The target is a putative endoribonuclease L-PSP from Actinomycetes.

Target sequence: MAVSGQVPVDADGAVVGIDDPERQMRQVFHNLGVALAAAGSGFDRLLRITVYLTDLADLAVFRQVRDEHLDPAELPASSLVQVAGLVNPAFRVEIDALAAR

Starting antibody Fv, with each chain numbered sequentially: VH: EVQLVESGGGLVQPGGSLRLSCEASEITLGINFMNWVRQAPGKGLEWVSIILINGKTYYADSVKGRFTISRDNSKNTMYLQMNSLRAEDTAVYYCARESTVEVIDFWGQGTLVTVSS VL: QSVLTQPPSVSAAPGQKVTISCSGSSSKLRIDYLSWYQQLPGTAPKLLIYDASKRASGIPDRFSGSKSGTSATLGITGLQTGDEADYYCGTQESGSRPYVFGGGTKLTVL

Computed backbone of the complex, before any changes:
Amino acid sequence: MAVSGQVPVDADGAVVGIDDPERQMRQVFHNLGVALAAAGSGFDRLLRITVYLTDLADLAVFRQVRDEHLDPAELPASSLVQVAGLVNPAFRVEIDALAAR
Amino acid sequence: EVQLVESGGGLVQPGGSLRLSCEASEITLGINFMNWVRQAPGKGLEWVSIILINGKTYYADSVKGRFTISRDNSKNTMYLQMNSLRAEDTAVYYCARESTVEVIDFWGQGTLVTVSS
Amino acid sequence: QSVLTQPPSVSAAPGQKVTISCSGSSSKLRIDYLSWYQQLPGTAPKLLIYDASKRASGIPDRFSGSKSGTSATLGITGLQTGDEADYYCGTQESGSRPYVFGGGTKLTVL
């Protein structure tokens, strides 16, 4: 199943972690976990992720937060790319995914 | 509706062992960071341990090597195995959910562990 | 390691306002995401404030939070006798998972 791109917004749709990539990435992984659970899946059933960063300086922070959620020994396939911007200029990260049920 | 229910506390001799359980309802432990926090009688809150979504664990220095946090997602239950107990481990032990956004947003009612010398 | 320091106690009369400070020992403490917890006598802690200033669900607006630099402040207006409790601040260090609590503040309503 495909999971739409997750962005750093809270349950009310407000942007969180403005100018704070660590907080944005934690929110995006939280939102991804909620979406996976709602579909009967989980982080351990991810097949691949695509990571969109607006600034590659955030790569080390991404790896830190990824390693809080995903098993480093069994990572999904992934692509990570720098983009010129995301739909909201305050977003530094977006993640979409494919997962098994 | 949402509940975290701790059990397994009691009286134990120094050097003994206890295993605490935390059963969750209406939340899925496998998509949350789960913590143990303790409070000695008349004292403040002390963070004890966390288990991350990927199963990685961290411990306070005061319990490293003696306590082990674990989780069984099929039973939606978290555990704290406490070995080599000392008098200073006497406390109420709380199971607590940390949302993935750095907030301990839900707490159980706690279970008392008394280590009598 | 980093420490959160709170005054041991504060007091005020019903209807008055109090503030409780929480001072971080290091800029590594993530004050922007600091939480406040209320612990009523004989009960478990309960989340009051998160992200330094946001009220948790069901918390009345007479509870407020603010931050400045490495410090945070809990404000309580319209004090009621039911507000007598211990209050704790808590957060994490940047890049770390262990959680840090302040030493706690006992509020007495006289």

All structures and binding effects here are model predictions, and experiments might show something different.

The first step puts asparagine in place of light Ser96, a CDR-L3 residue that only grazes the target's Arg26. The design ranks higher than the starting antibody and becomes the baseline, the design on which further substitutions are made and against which they are judged. The asparagine holds no consistent contact with the target in this structure, so the contacts do not explain the gain.

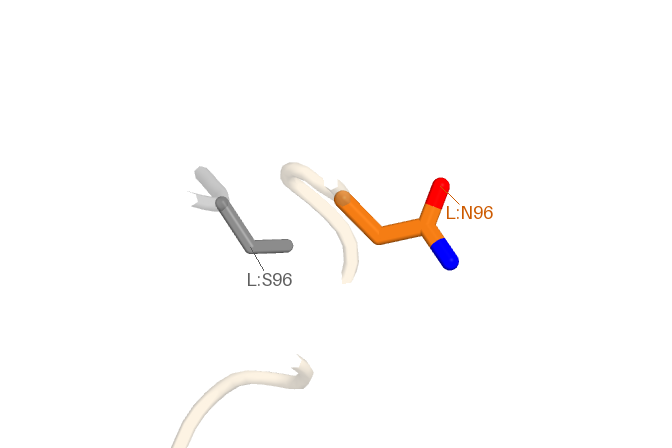
Asparagine in place of light Ser96, with the old side chain gray and the new one orange; target residues, blue in close-ups, are too distant to appear here. Each close-up shows one of several predicted models, with close polar atoms joined by dashes; only those that persist from model to model count as bonds in the text.

Next comes serine in place of heavy Asn54, in CDR-H2. The asparagine hydrogen bonds to the backbone of target Asp67 and Leu70 and rests against Glu68, His69 and Leu70, where a helix gives way to a loop. Its main chain also bonds to that of Glu68.

This variant is predicted to bind more tightly, and the serine is carried forward. It keeps the packing and the main-chain bond, while its hydroxyl bonds to the backbone of target Asp67 and Glu68. Elsewhere, heavy Ile31 gains contact with target Phe43, and heavy Val101 loses a backbone hydrogen bond to target Arg23. The end of a helix often exposes backbone carbonyls, and a short hydrogen-bond donor probably fits these more comfortably than a longer amide.

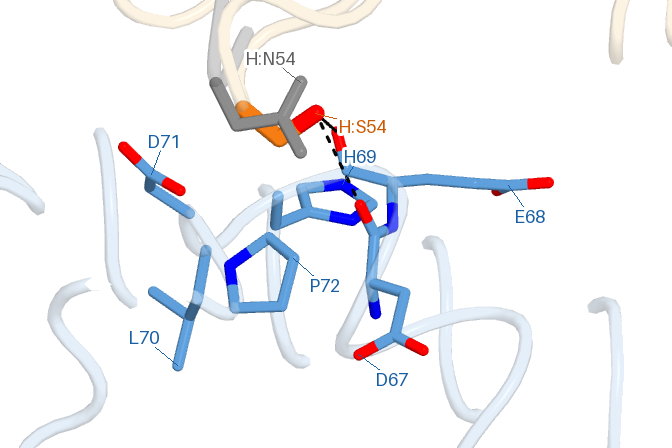
Serine in place of heavy Asn54, beside the target stretch from Asp67 to Pro72.

In CDR-H1, threonine goes in place of heavy Gly30, which makes only marginal contact with target Phe43. By the model, the result is less likely to bind, so glycine stays. Threonine engages Phe43 no better, heavy Ile31 loses its contact with that ring, and like charges draw together: heavy Glu102 with target Glu68, and light Lys54 with target Arg23. Glycine may permit a loop shape that a branched residue disturbs.

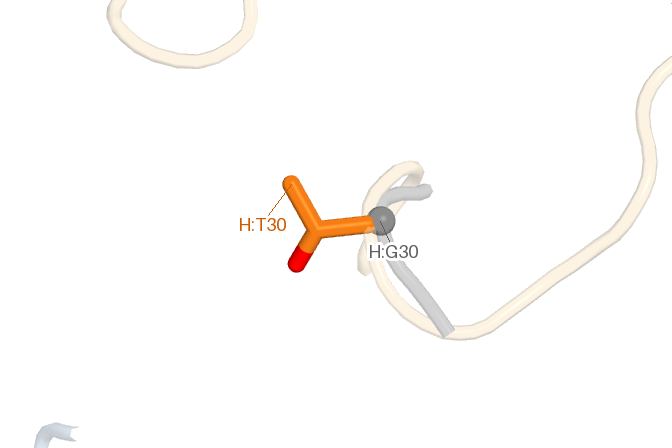
Threonine in place of heavy Gly30, with no target residue near enough to show.

The next step tries threonine in place of heavy Ser54, whose hydroxyl bonds to the backbone of target Asp67 and Glu68. The design ranks far lower, and the baseline keeps serine. Threonine still lies against target His69 and Leu70 but makes none of serine's hydrogen bonds, and neighbouring heavy Ile53 loses its main-chain bond to target Glu68. Since both side chains carry a hydroxyl, the likely culprit is the extra methyl group, crowding the loop out of bonding position.

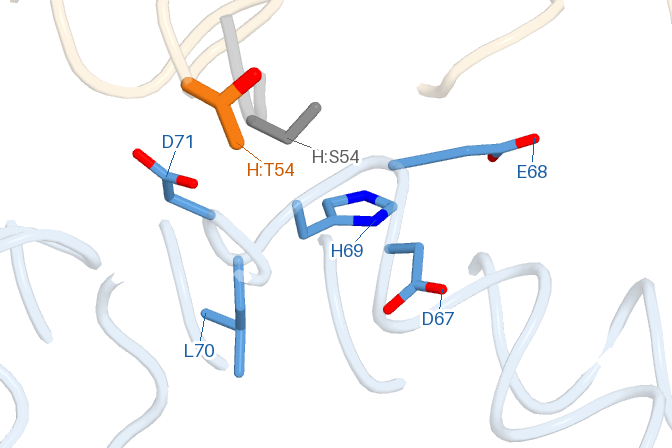
Threonine in place of heavy Ser54, with target residues Asp67 through Asp71.

Heavy Glu102, in CDR-H3, forms salt bridges with target Arg23 and Arg26, leans on Arg26, and sits near the like charge of target Glu22. With isoleucine in place of Glu102, predicted binding is about the same, and the baseline is unchanged. Isoleucine retains only the packing against Arg26. The salt bridges may be worth little overall once the nearby repulsion and the cost of stripping water from a carboxylate are paid.

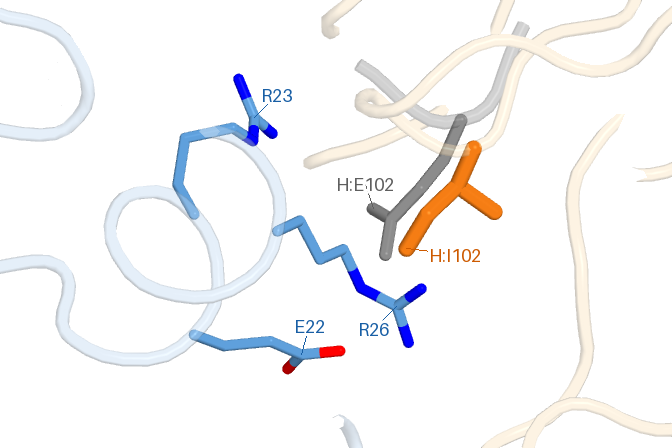
Isoleucine in place of heavy Glu102, near target Glu22, Arg23 and Arg26.

Now consider histidine in place of light Arg97, a CDR-L3 residue whose positive charge lies close to that of target Arg26. The two designs are about equal by the score, and arginine remains. Histidine removes the like-charge pairing and hydrogen bonds to target Glu68. Both changes look helpful, but at a site open to water they may count for little.

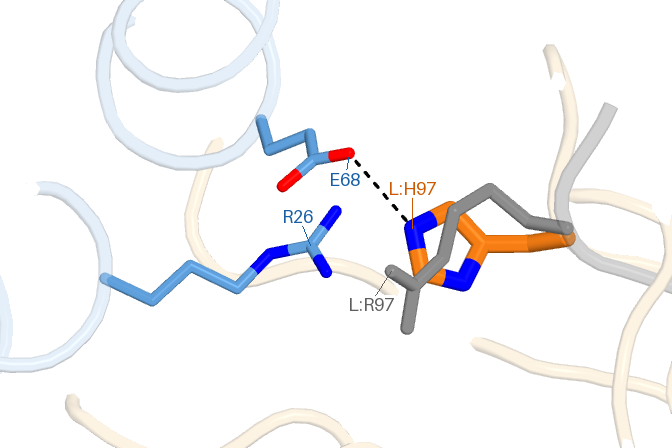
Histidine in place of light Arg97, with target Arg26 and Glu68.

Alanine in place of heavy Ile31 shortens a CDR-H1 side chain that lies against target Gly33, Val34 and Phe43. The ranking hardly moves, and the substitution is not adopted. Alanine has no lasting contact with the target, but the interface adjusts. Heavy Val101 takes over from heavy Thr100 against target His30, while light Arg30 gains a salt bridge to target Asp20 and contact with Glu22. Either these shifts compensate, or the isoleucine contributes little to begin with.

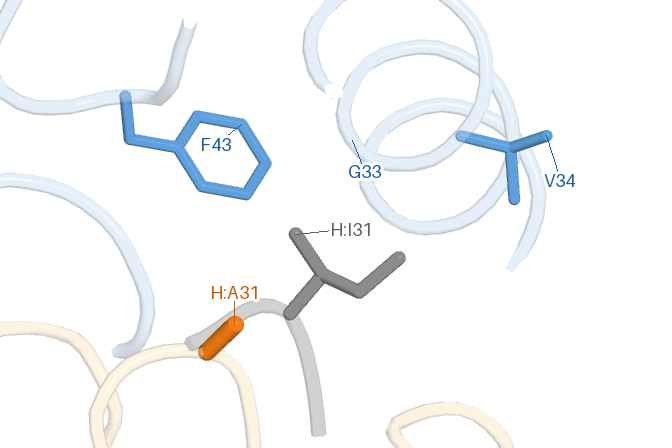
Alanine in place of heavy Ile31, facing target Gly33, Val34 and Phe43.

Glycine in place of heavy Ser54 removes the side chain that bonds to the target backbone at Asp67 and Glu68 and nestles against Glu68, His69 and Leu70. The variant is predicted to bind more weakly and is set aside. Glycine makes main-chain hydrogen bonds with target Glu68 and His69, and heavy Val101 regains its bond to target Arg23, while heavy Ile31 leaves target Phe43. Smallness alone seems insufficient: serine's hydroxyl and packing probably add something of their own.

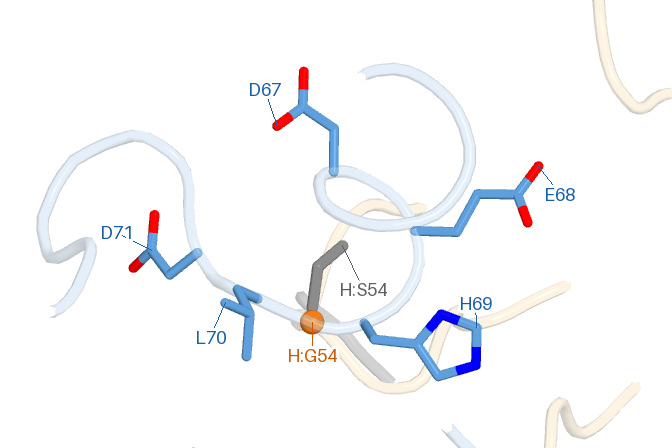
Glycine in place of heavy Ser54, alongside target Asp67 through Asp71.

Also in CDR-H2, isoleucine goes in place of heavy Leu52, which rests on target Glu68. This design is inferior by the score, so leucine is retained. Isoleucine still touches Glu68, but heavy Ser54 loses its side-chain hydrogen bond to that residue's backbone, even as heavy Val101 picks up a bond to target Arg23. Moving the branch nearer the main chain plausibly nudges the serine out of alignment.

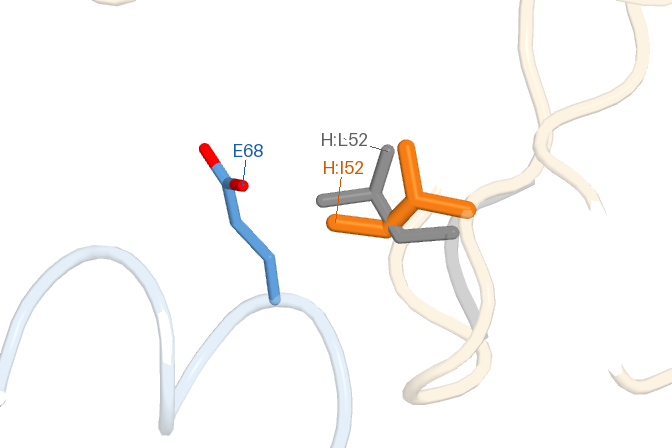
Isoleucine in place of heavy Leu52, next to target Glu68.

Lysine in place of light Arg97 keeps the positive charge on a residue that sits near target Arg26. By the model, the variant is about as likely to bind as the baseline, which stands. Lysine finds no stable partner on the target, and heavy Val101 gains a backbone bond to target Arg23. Together with the histidine result, this suggests that little depends on light position 97.

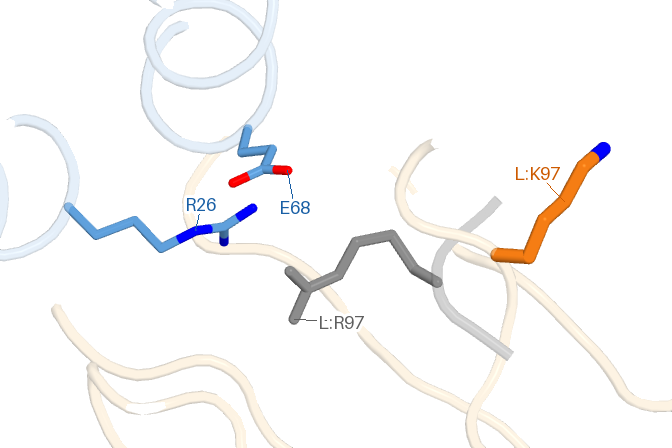
Lysine in place of light Arg97, shown with target Arg26 and Glu68.

The following step puts valine in place of heavy Ile53. This CDR-H2 residue sits against target Phe43 and His69 and shares a main-chain hydrogen bond with Glu68. The design ranks higher, and valine joins the baseline.

Valine preserves all those contacts with one carbon fewer, and the differences appear elsewhere. Heavy Ile31 trades target Phe43 for packing and a backbone hydrogen bond with target His30. Heavy Glu102 is no longer close to target Glu22, nor light Arg97 to target Arg26. The smaller side chain may let the whole antibody settle into a more favourable position.

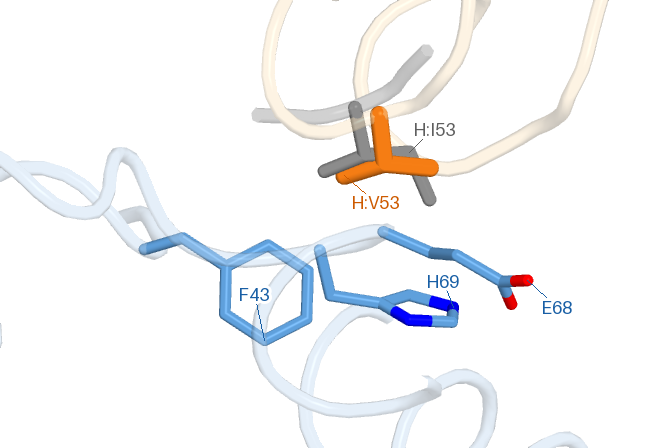
Valine in place of heavy Ile53, with target Phe43, Glu68 and His69.

Light Tyr33, in CDR-L1, hydrogen bonds to target Asp20 and lies along target Arg23. Lysine in place of Tyr33 leaves predicted binding essentially unchanged, so tyrosine stays. The lysine forms a salt bridge with Asp20 and still touches Arg23, but now brings a positive charge beside that arginine. Attraction and repulsion probably come close to cancelling.

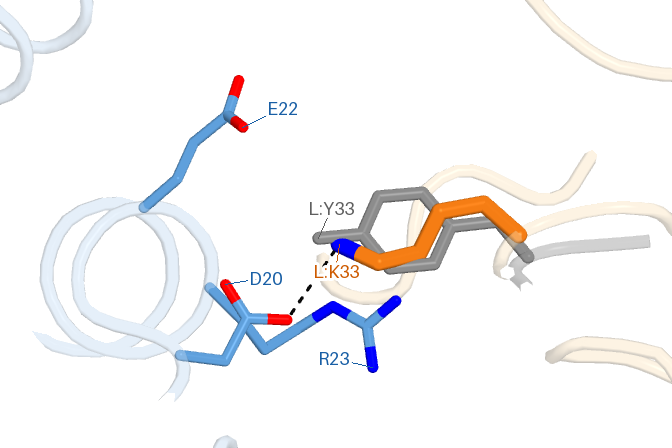
Lysine in place of light Tyr33, near target Asp20, Glu22 and Arg23.

Tyrosine in place of heavy Ser54 puts an aromatic ring where serine bonds to the backbone of target Asp67 and Glu68. The model makes this design far less likely to bind, and it is dropped. Tyrosine keeps the main-chain bond to Glu68 and spreads over target Asp67, Leu70, Asp71 and Pro72, but the side-chain hydrogen bonds vanish. The like-charge pairings of heavy Glu102 and light Arg97 also return. Its hydroxyl is presumably too far out to do serine's job, and the ring's packing does not appear to compensate.

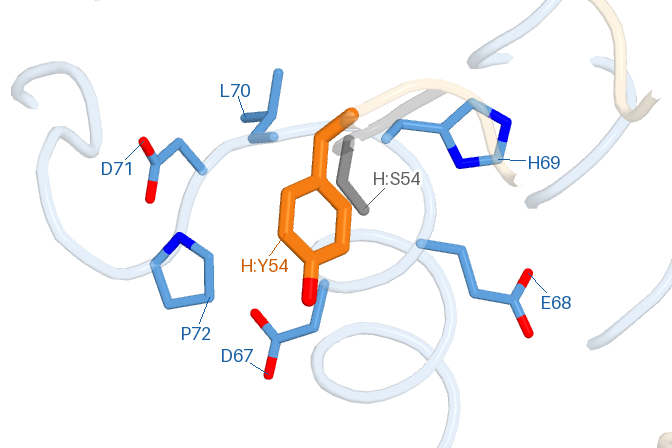
Tyrosine in place of heavy Ser54, beside target Asp67 through Pro72.

In the current baseline, light Asn96 has come to hydrogen bond with target Arg26 and Glu68. With tyrosine in place of Asn96, the design ranks about level, and asparagine is kept. The tyrosine loses those bonds and merely brushes Glu68. They may add little because these charged target side chains can bond just as well to water.

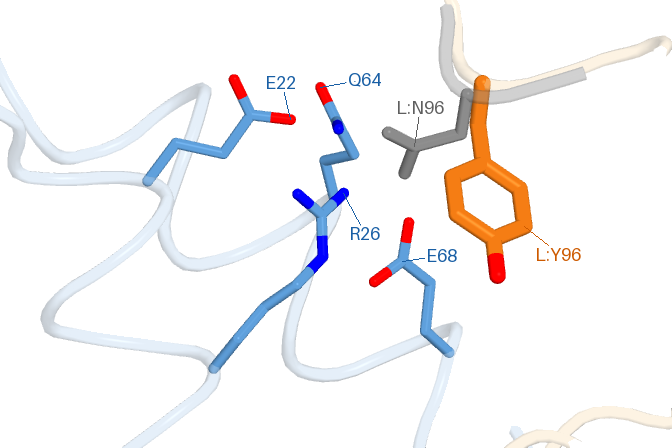
Tyrosine in place of light Asn96, with target Glu22, Arg26, Gln64 and Glu68.

Next is leucine in place of heavy Ile31, which now touches target His30, Gly33 and Val34 and bonds to His30 through its backbone. Neither design is clearly superior by the score, and the baseline holds. Leucine keeps the hydrogen bond and the contacts with Gly33 and Val34 but gives up packing against His30, while light Arg97 again approaches target Arg26. This helix surface seems indifferent to where the side chain branches.

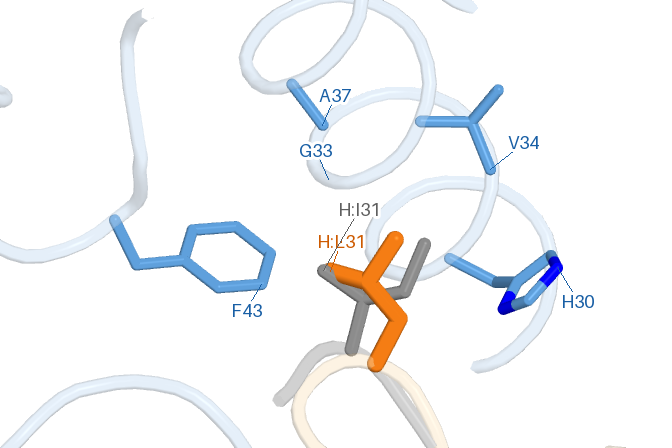
Leucine in place of heavy Ile31, facing target His30, Gly33, Val34, Ala37 and Phe43.

Glutamine in place of light Asn96 lengthens the amide side chain that bonds to target Arg26 and Glu68. Predicted binding is much the same, and the substitution is left behind. Glutamine makes no persistent target contact, and heavy Glu102 moves near target Glu22. As with tyrosine, the asparagine's hydrogen bonds appear dispensable.

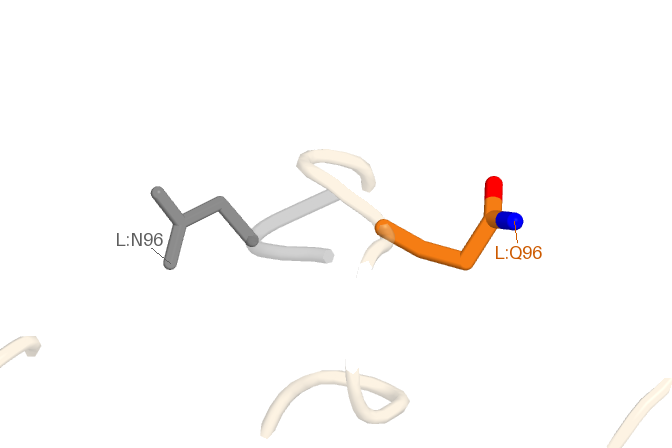
Glutamine in place of light Asn96, with the old binder overlaid on the new pose and no target residue close enough to draw.

Heavy Phe33, in CDR-H1, presses against target Glu68 and His69. Tyrosine in place of Phe33 is, by the model, no more or less likely to bind, so phenylalanine remains. The ring keeps its contacts, and a hydrogen bond to Glu68 is added. That bond may only repay the cost of taking the new hydroxyl out of water.

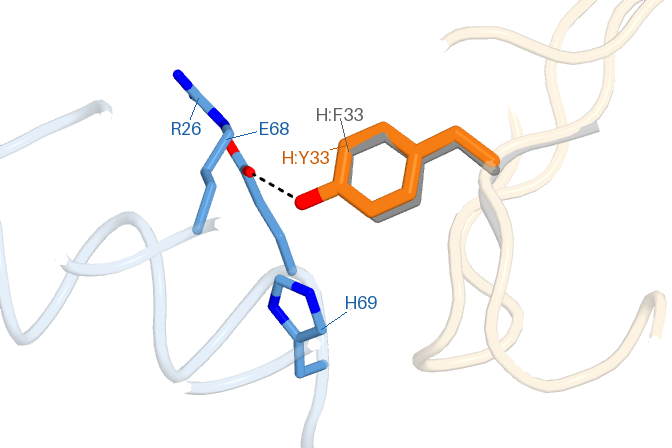
Tyrosine in place of heavy Phe33, with target Arg26, Glu68 and His69.

Tyrosine in place of heavy Ile31 enlarges the residue that meets target His30, Gly33 and Val34. The design ranks about the same and is not carried forward. Tyrosine retains these contacts and the backbone bond to His30 and also reaches target Ala37, while light Arg97 comes near target Arg26. With alanine, leucine and tyrosine all tolerated, covering more of this helix seems to bring no net benefit.

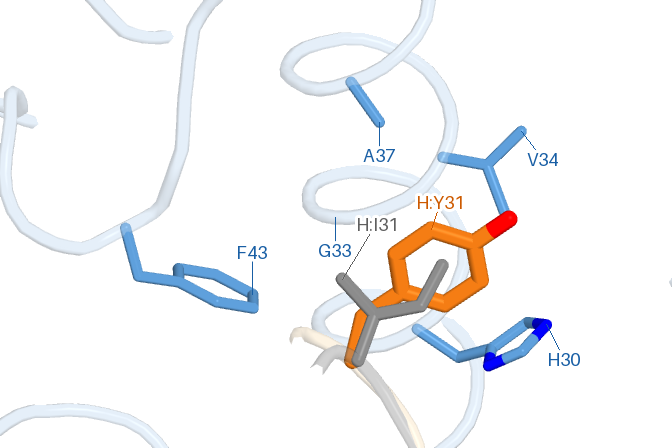
Tyrosine in place of heavy Ile31, near target His30, Gly33, Val34, Ala37 and Phe43.

The best design overall has asparagine in place of light Ser96, serine in place of heavy Asn54 and valine in place of heavy Ile53. It ranks far higher than the starting antibody, and its interface is predicted with confidence.

Final sequence: VH: EVQLVESGGGLVQPGGSLRLSCEASEITLGINFMNWVRQAPGKGLEWVSIILVSGKTYYADSVKGRFTISRDNSKNTMYLQMNSLRAEDTAVYYCARESTVEVIDFWGQGTLVTVSS VL: QSVLTQPPSVSAAPGQKVTISCSGSSSKLRIDYLSWYQQLPGTAPKLLIYDASKRASGIPDRFSGSKSGTSATLGITGLQTGDEADYYCGTQESGNRPYVFGGGTKLTVL

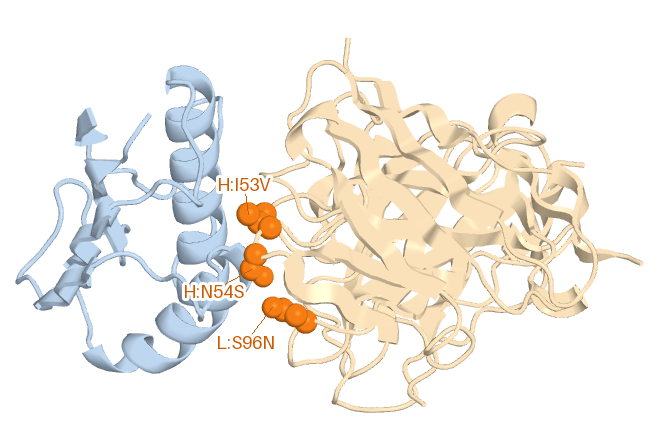
The whole final complex, with the target pale blue, the binder pale orange and the side chains that differ from the start as orange spheres.

What the predictions favour most is a precise fit between CDR-H2 and the target's helix end, from Asp67 to Leu70. Heavy position 54 does best with serine, a small, unbranched donor to the target backbone. Asparagine and glycine rank lower there, and threonine and tyrosine far lower. Beside it, the model prefers compact, hydrophobic valine at heavy 53, against target Phe43 and His69, and leucine over isoleucine at heavy 52, against target Glu68. In CDR-H1, it favours glycine over threonine at heavy 30, accepts phenylalanine or tyrosine at heavy 33, and tolerates a wide range of sizes at heavy 31.

The rest of the interface centres on the target's charged patch of Asp20, Glu22, Arg23 and Arg26, met by heavy Val101 and Glu102 and by light Arg30, Tyr33, Asp51 and Asn96. The positions tested here are more forgiving. Asparagine is preferred to serine at light 96 for reasons the contacts leave unclear, and glutamine or tyrosine does about as well. The predictions give little reward for simply adding a salt bridge or hydrogen bond to a charged target side chain. They favour preserving the hydrogen bonds to the target's backbone, and avoiding extra bulk or new branching near the main chain in CDR-H2.